Swaps in a minibinder against an EVE domain-containing protein

The target was an EVE domain-containing protein from Roseibium sp. TrichSKD4, and the starting design was a helical minibinder of 84 residues. All structures and binding effects described here were computed, and none was measured.

Target sequence: MSSVLPDGRNMWIRAFYDFNPEEAGYVGWTNESGQVRALRELNDGDLMLIYGASSAQTKKHMRSHVLGFVEIEARPIRDFEKASEASQLEKKNSGEANLWTYALPIHRAWRALDKLSIERIAPVTYNRAAGQGIGVWGQPLTPDEIATALKIKVTEFALKNPLTD

Starting design: SLEKMEELIEQLKKLSLKELKEIIQEVNEKAKEDPKYNFLIPFVKQIYFAKKNGEEPNYNFGKEIAAEFDEELYDYLFSLVRSR

The two are predicted to dock like this:
């Protein structure tokens, strides 16, 4: 049974190498300026449409496809405030301990139920982000792209470590 | 530049999985001193996983992170490759 995404929110798209918000509990930037920009431009409860990065680090079936959505809290945290012990160990073992450490908490998350190309959902914004090399920073969707994204069939899933603040 | 990024990909492709892991470890240590070097890790990991998966590295991935690369990052990574 599909769920319904909240309406009336700003929405960004963003590339992830993997989509496991139940383990991570946050959206991160490696550079503080990314977090500062997000806090300036997003309101509490705004959404991010997540798609798979085209990196070989991303599983083949996920690359350039819509993976799901997250609802963020507009407050700054560091990654260790939300990451599970397993997630922190995985980051350390993969050589990424210092990546994505400037973060915003995730409040709710949804998985997309259909296999959808991100370019078909957000052609303007996706192609701009790809051409500028900023897909992993996040970019606001146009109003038409938001309307299209809101029609995507999703299922909400529980986070293992819901917000503690 | 895209030209330097392509050249770097071609050189990294020649390294073994062990050598690529060693480079990742060295970058991780460097990044403790200067956090901007952290951006090299997903780049090198892309090459590592492409080799592990038996596929070609994805050039479009470089476009997704290109804004984070400056000349110093290119020079550093080239020096690590040459030292192998």
């Amino acid at each position: 049974m599909s769920s319904v995404l909240p309406d009336g929110r700003n929405m960004w798209i963003r590339a992830f190498y993997d989509f496991n918000p139940e383990e991570a509990g946050y959206v991160g930037w490696t550079n503080e300026s990314g977090q500062v920009r997000a806090l300036r431009e997003l309101n509490d409860g705004d959404l991010m449409l997540i798609y798979g990065a085209s990196s070989a680090q991303t599983k083949k079936h996920m690359r350039s496809h819509v993976l799901g959505f997250v609802e963020i809290e507009a407050r700054p945290i560091r990654d260790f405030e939300k990451a599970s012990e397993a997630s922190q160990l995985e980051k350390k073992n993969s050589g990424e301990a210092n990546l994505w450490t400037y973060a915003l908490p995730i409040h709710r998350a949804w998985r997309a139920l259909d296999k959808l190309s991100i370019e078909r959902i957000a052609p303007v914004t996706y192609n701009r982000a790809a051409g500028q090399g900023i897909g992993v920073w996040g970019q606001p969707l146009t109003p038409d792209e938001i309307a299209t994204a809101l029609k995507i069939k999703v299922t909400e899933f529980a986070l293992k470590n819901p917000l503690t603040d | 530049s895209l030209e330097k990024m392509e050249e770097l990909i071609e050189q990294l492709k020649k390294l073994s999985l062990k050598e690529l892991k060693e480079i990742i470890q060295e970058v991780n240590e460097k990044a403790k001193e200067d956090p901007k070097y952290n951006f090299l890790i997903p780049f090198v990991k892309q090459i590592y996983f492409a080799k592990k998966n038996g596929e070609e590295p994805n050039y479009n991935f470089g476009k997704e992170i290109a804004a984070e690369f400056d000349e110093e990052l290119y020079d550093y990574l080239f020096s690590l490759v040459r030292s192998r």

The binder sat against a site made largely of target loops. On its third helix, Asn38, Phe39 and Pro42 covered the patch around target Tyr17, Thr30 and Leu99, while Lys45, Gln46 and Phe49 met target Ser55 to Gln57, Ser94 and Glu96. In the following loop, Glu55 paired with target Arg63 and Asn58 with target Ser54. The fourth helix reached target Tyr17, Ser54, Gly133, Val136 and Trp137. Each mutant was made from, and compared with, the best design so far, called the working design.

1. The mutant combined E22K, N38D, P42M and Q46H. Glu22 had no steady contact, Asn38 lay against target Thr30, Asn98 and Leu99, Pro42 against target Tyr17 and Leu99, and Gln46 against target Ser55 and Ala56. The way I saw it, the set was a predicted loss for binding. No reliable pose emerged, so the cost could not be traced to one swap.

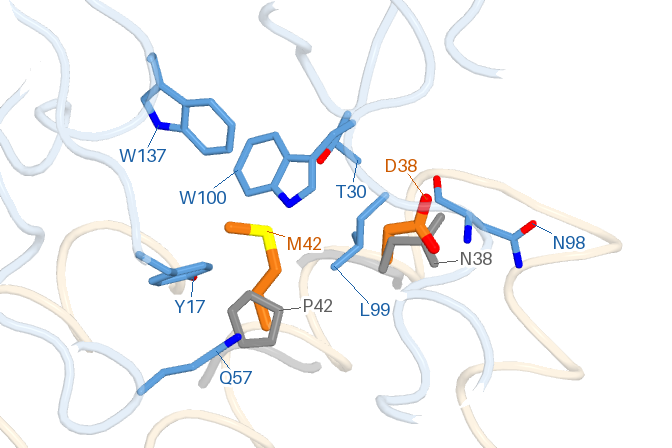
P42M and N38D near target Tyr17, Thr30, Asn98 and Leu99, with old side chains in gray, new ones in orange and target residues in blue. Here and below, any dashes link polar atoms that lie close in one sampled model; the text goes by what most predictions agree on, which may be fewer bonds.

2. I41V, E55D, F61A and E64Y came together. Ile41 grazed target Gly95 and Leu99, and Glu55 formed a salt bridge with target Arg63. Phe61 rested on target Tyr17 and Ser55, and both its backbone and Glu64 hydrogen-bonded to target Ser54. The resulting binder was predicted to be looser than the working design. Its placement was uncertain. Removing a ring or shortening a salt-bridging side chain could each have contributed.

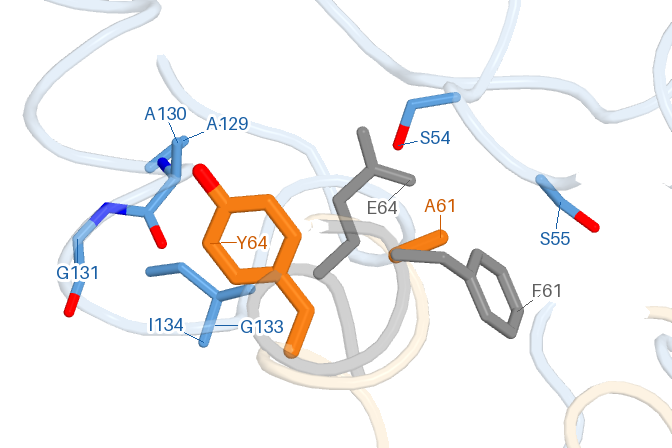
E64Y and F61A, laid onto the earlier pose, near target Ser54, Ser55 and Gly133.

3. F61H alone changed the fourth-helix ring that rested on target Tyr17 and Ser55. The computed verdict was improved binding, and this became the working design. His61 packed against target Tyr17, Ser54 and Ser55. Binder Asn28 gained a backbone hydrogen bond to target Asn98, Phe39 traded target Thr30 for Trp137, and Glu64 settled against target Gly133 as Lys63 lost its backbone bond there. A smaller, polar ring probably suited these hydroxyl-bearing neighbours.

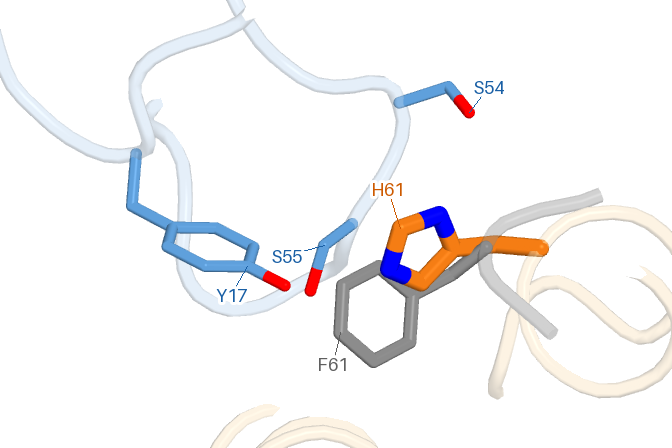
F61H beside target Tyr17, Ser54 and Ser55.

4. The swaps were V27I, K45N, Q46E and E64A. Val27 had no steady contact. Lys45 touched target Gln57, bonded to the target Ser94 backbone and formed a salt bridge with target Glu96. Gln46 lay on target Ser55 and Ala56, and Glu64 on target Gly133. Placed in the working design, the set shifted predicted binding very favorably, and all four were carried forward.

Glu46 added hydrogen bonds to target Ser55 and the Ala56 backbone. Asn45 kept the bond to target Ser94 without the salt bridge, Ala64 still met target Gly133, and Ile27 made no steady contact. Binder Lys21 now bonded to the target Asn93 backbone, and Phe39 returned to target Thr30 and Asn31. A carboxylate is a good acceptor for hydroxyl and backbone NH groups, which offered one explanation, though this mutant could not apportion credit.

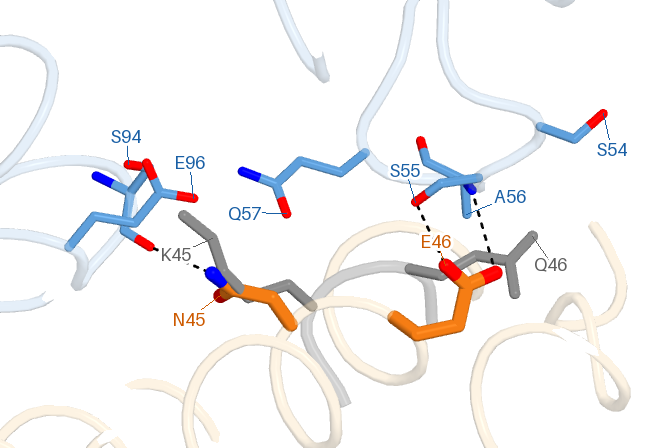
Q46E and K45N near target Ser55, Ala56, Gln57, Ser94 and Glu96.

5. R82K altered a fifth-helix residue with no steady target contact. As I read it, the swap was a non-event for predicted binding, and it was not kept. Lys82 also stayed clear of the target, although binder Asn28 came against target Gly95. Exchanging positive side chains away from the interface presumably mattered little.

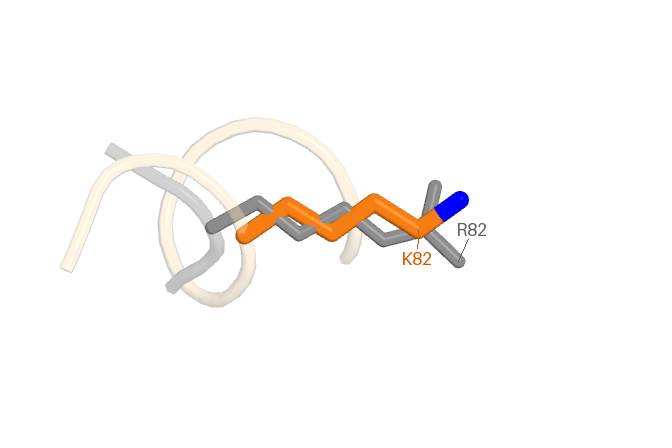
R82K, with no target residue close enough to be drawn.

6. This mutant carried N38D, P42A, F49Y and I65V. Asn38 bonded to the target Asn98 backbone and, like Pro42, touched target Leu99. Phe49 covered target Ala56 and Gln57, and Ile65 brushed target Tyr17. The resulting binder was expected to be far looser than the working design. The pose shifted, with Asp38 bonding to target Thr30 and Asn31 instead and Ala42 only skimming target Tyr17. Tyr49 kept its predecessor's partners, Val65 had none, and Lys21 and Phe39 lost theirs. Uncovering target Leu99 may have contributed.

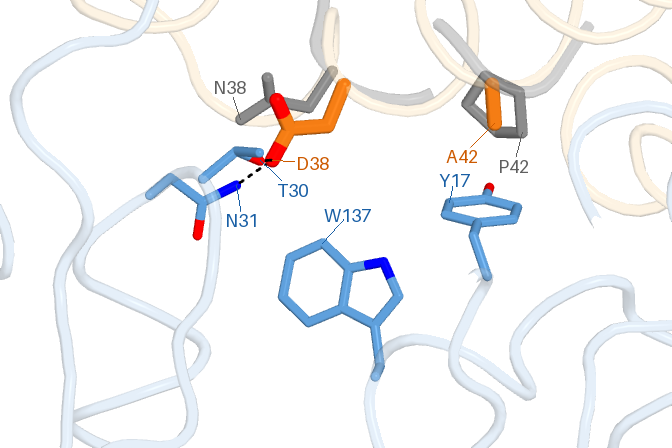
N38D and P42A near target Tyr17, Thr30 and Asn31, with the old binder laid onto the new pose.

7. E46L replaced the glutamate that hydrogen-bonded to target Ser55 and the Ala56 backbone. The verdict was sharply reduced binding in the model. Leu46 made no steady contact, and His61 stopped packing on target Tyr17. New polar links from binder Asn45, Glu55 and Asn58 did not compensate. Leucine's side chain cannot accept hydrogen bonds, which this target loop appeared to need.

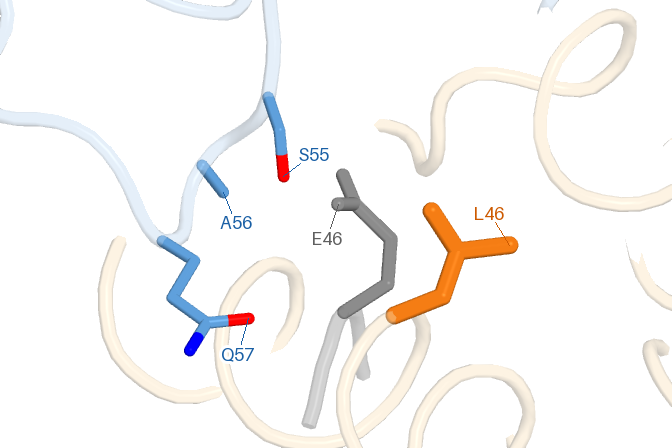
E46L beside target Ser55, Ala56 and Gln57.

8. K21R changed the second-helix lysine that bonded to the target Asn93 backbone. In the working design, it left predicted binding about where it was, and Lys21 stayed. Arg21 only brushed target Asn93, Ser94 and Gly95, suggesting that the lysine's hydrogen bond was worth little.

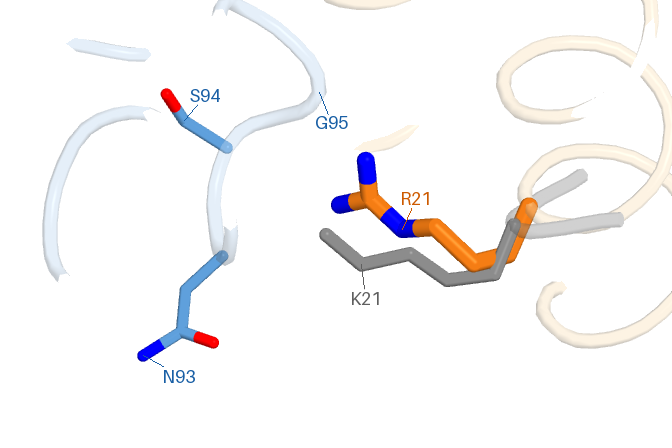
K21R near target Asn93, Ser94 and Gly95.

9. E55A exchanged the loop glutamate that formed the salt bridge with target Arg63. To my eye, this was a large predicted loss for binding. Ala55 had no steady partner, and His61 no longer packed on target Tyr17. The charge pair may have both attracted the target and steadied the neighbouring helix.

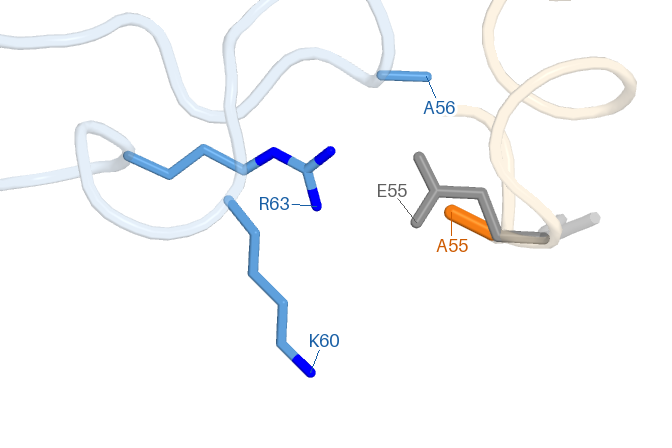
E55A near target Ala56, Lys60 and Arg63.

10. E55N put a neutral amide in place of the same partner of target Arg63. The resulting binder was modelled as much looser than the working design. Asn55 scarcely reached target Lys60 and Arg63. His61 gained a bond to the target Gly133 backbone but again lost its packing on target Tyr17. Polarity alone seemed insufficient without glutamate's charge and length.

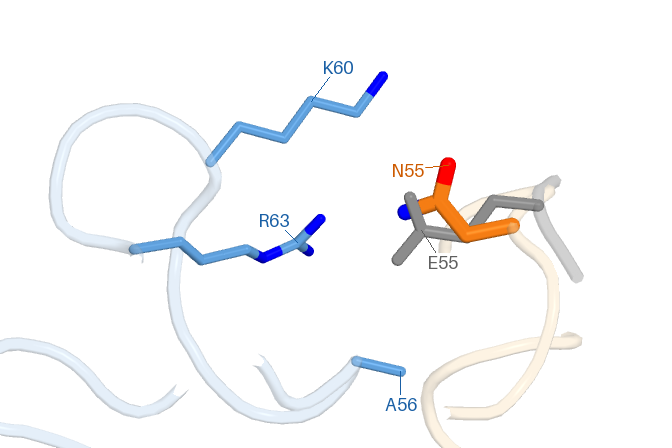
E55N near target Ala56, Lys60 and Arg63.

11. E46H set an imidazole where glutamate had bonded to target Ser55 and Ala56. The predicted verdict was reduced binding. The binder took a different pose, in which His46 had no steady contact. Histidine can hydrogen-bond, but its bulkier, largely neutral ring apparently could not stand in for the carboxylate.

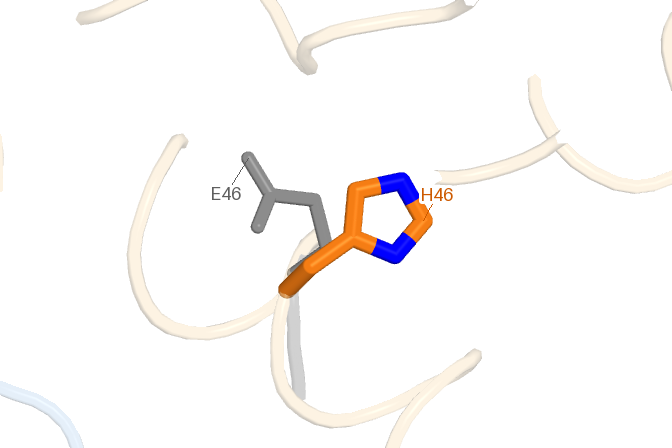
E46H, with the old binder laid onto the new pose and no target residue close enough to be drawn.

12. E55Y offered an aromatic ring in place of the salt bridge to target Arg63. Placed in the working design, it shifted computed binding very unfavorably. Tyr55 packed against target Ala56 and Arg63, while binder Asn53 lost a bond to the target Ala56 backbone. As with alanine and asparagine, the missing negative charge was the likely cause.

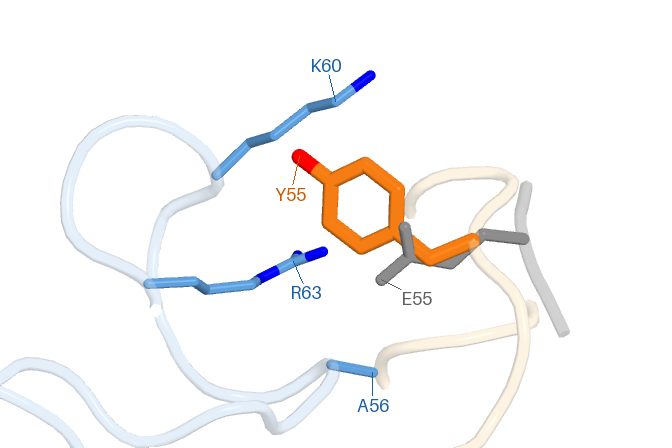
E55Y near target Ala56, Lys60 and Arg63.

13. I24L, N38Y, I41Y and A64Y were combined. Ile24 lay on target Gly95, Asn38 bonded to the target Asn98 backbone, Asn38 and Ile41 touched target Leu99, and Ala64 met target Gly133. I read the set as a heavy predicted loss for binding. Tyr38 and Tyr41 still reached target Leu99, but the bond to Asn98 was gone. Leu24 lost contact, and Tyr64 only grazed target Gln132 and Gly133. Binder Lys21 and Asn45 also lost their bonds to the target backbone, perhaps because the added rings prevented close seating.

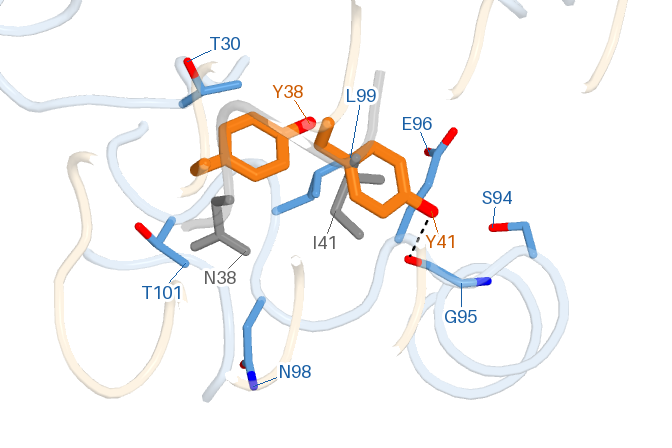
N38Y and I41Y near target Thr30, Gly95, Asn98 and Leu99.

14. The mutant carried E22F, F49K, A50S and K63L. Glu22 and Lys63 had no steady contacts, Phe49 covered target Ala56 and Gln57, and Ala50 skimmed target Ala56. The resulting binder was predicted to be far looser than the working design. The swapped positions kept the same partners or lack of them, yet the pose shifted and Lys21 and Asn38 lost their holds. The contacts did not reveal which swap was responsible.

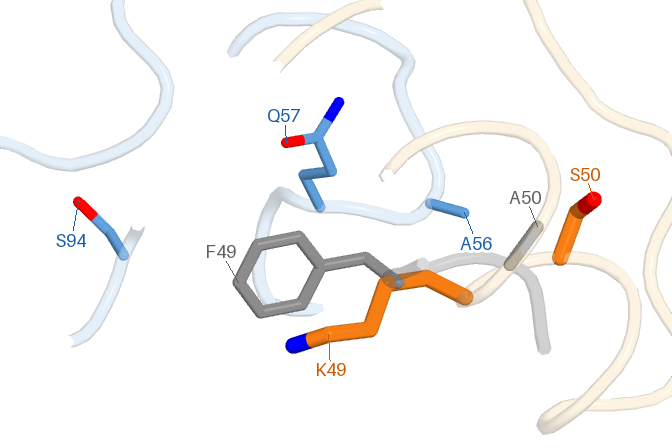
F49K and A50S near target Ala56, Gln57 and Ser94.

15. K21N, I41Y, E46D and H61D were made together. Lys21 bonded to target Asn93, Ile41 touched target Leu99, and Glu46 bonded to target Ser55 and Ala56. His61 by now hydrogen-bonded to target Tyr17 and packed against it and Val136. The computed verdict was greatly reduced binding. No dependable pose was found. Asp46 may have been too short and Asp61 lacked a ring, but neither swap was isolated.

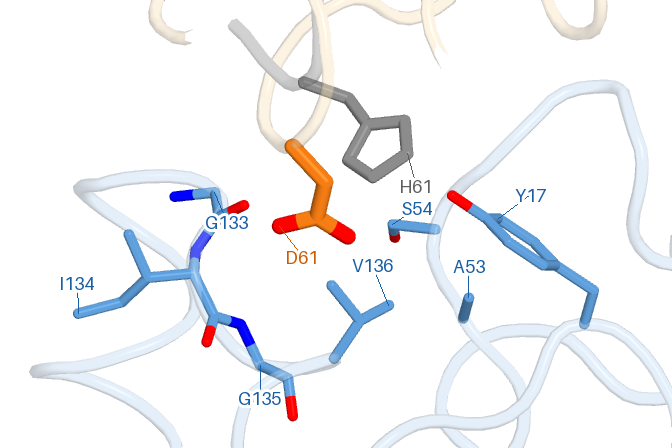
H61D, laid onto the earlier pose, near target Tyr17, Ser54, Gly133 and Val136.

16. Here I41Y and E46D were joined by N45K and H61Y. The old residues met target Leu99 (Ile41), Ser55 and Ala56 (Glu46), the Ser94 backbone (Asn45), and Tyr17 and Val136 (His61). In the working design, these swaps moved predicted binding strongly for the worse. The pose was again uncertain. Sharing I41Y and E46D with the previous mutant made those swaps suspects, without clearing the others.

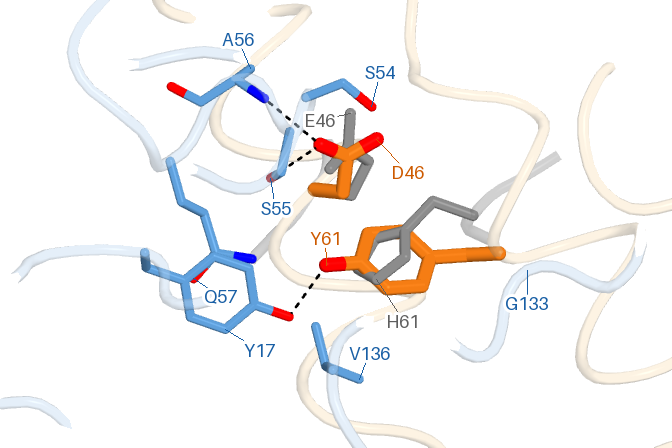
H61Y and E46D near target Tyr17, Ser55, Ala56 and Val136.

17. F39L changed the third-helix ring lying on target Thr30 and Asn31. The way I saw it, this was a predicted gain for binding, and the mutant became the working design. Leu39 only brushed target Thr30, while His61 gained a hydrogen bond to the target Gly133 backbone. Less bulk against this polar loop may have let the binder settle better elsewhere.

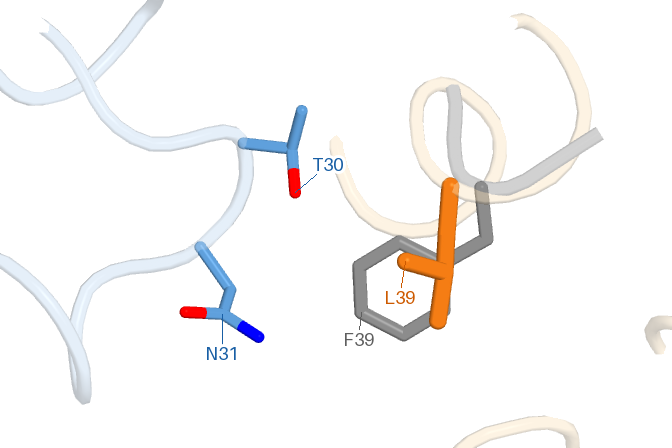
F39L beside target Thr30 and Asn31.

18. The swaps were I24D, N28S, P35L and N45Y. Ile24 lay on target Gly95, Asn28 grazed target Gly95 and Ala97, Pro35 had no steady contact, and Asn45 bonded to the target Ser94 backbone. The resulting binder was expected to be much looser than the working design. Asp24 and Ser28 had no steady partners, and Leu35 skimmed target Arg78 and Thr101. Tyr45 packed on target Gln57, Ser94 and Gly95 without the hydrogen bond, and His61 lost its bond to target Gly133. A weaker hold on the target loop around Gly95 was a plausible cause.

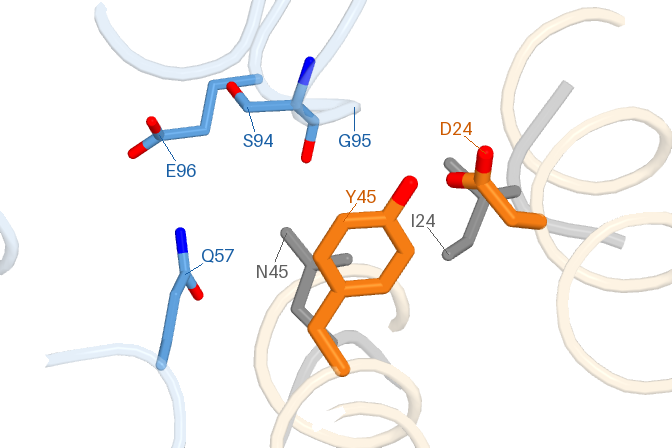
N45Y and I24D near target Gln57, Ser94, Gly95 and Glu96.

The best design overall was mutant 17, carrying V27I, F39L, K45N, Q46E, F61H and E64A. Its interface was modelled with confidence, and its predicted binding was far better than that of the starting design.

Final design: SLEKMEELIEQLKKLSLKELKEIIQEINEKAKEDPKYNLLIPFVNEIYFAKKNGEEPNYNHGKAIAAEFDEELYDYLFSLVRSR

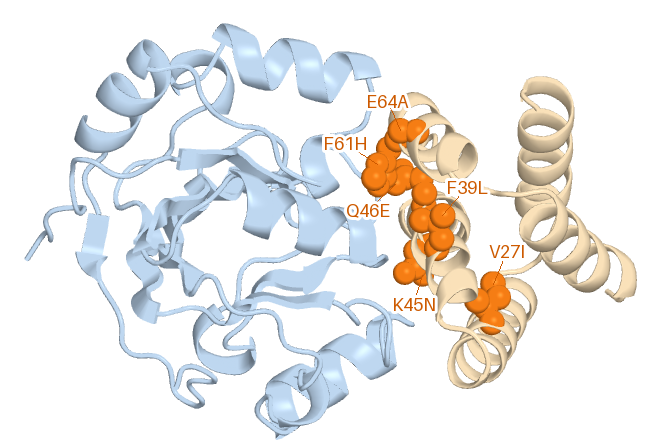
The whole final complex, with the target in pale blue, the binder in pale orange and side chains that differ from the start as orange spheres.

The predictions favored two glutamates most clearly: binder Glu46, hydrogen-bonding to target Ser55 and the Ala56 backbone, and binder Glu55, pairing with target Arg63. Every single swap at either position lowered predicted binding. They also preferred histidine to phenylalanine at binder position 61, among target Tyr17, Gly133 and Val136, and leucine to phenylalanine at position 39, beside target Thr30.

The evidence for the remaining interface was less direct. The favored design placed nonpolar Ile41 and Pro42 on target Leu99, Ile24 on target Gly95, Phe49 over target Ala56 and Gln57, and small Ala64 against target Gly133 and Trp137. Binder Asn38, Asn45, Asn53 and Asn58 hydrogen-bonded to the backbone of target loops and helix ends, while positions 21 and 82 tolerated either lysine or arginine. The predictions argued against removing either key carboxylate. More tentatively, since these swaps came only in groups, they argued against shortening those glutamates to aspartate or placing tyrosine at positions 38, 41, 45 or 64.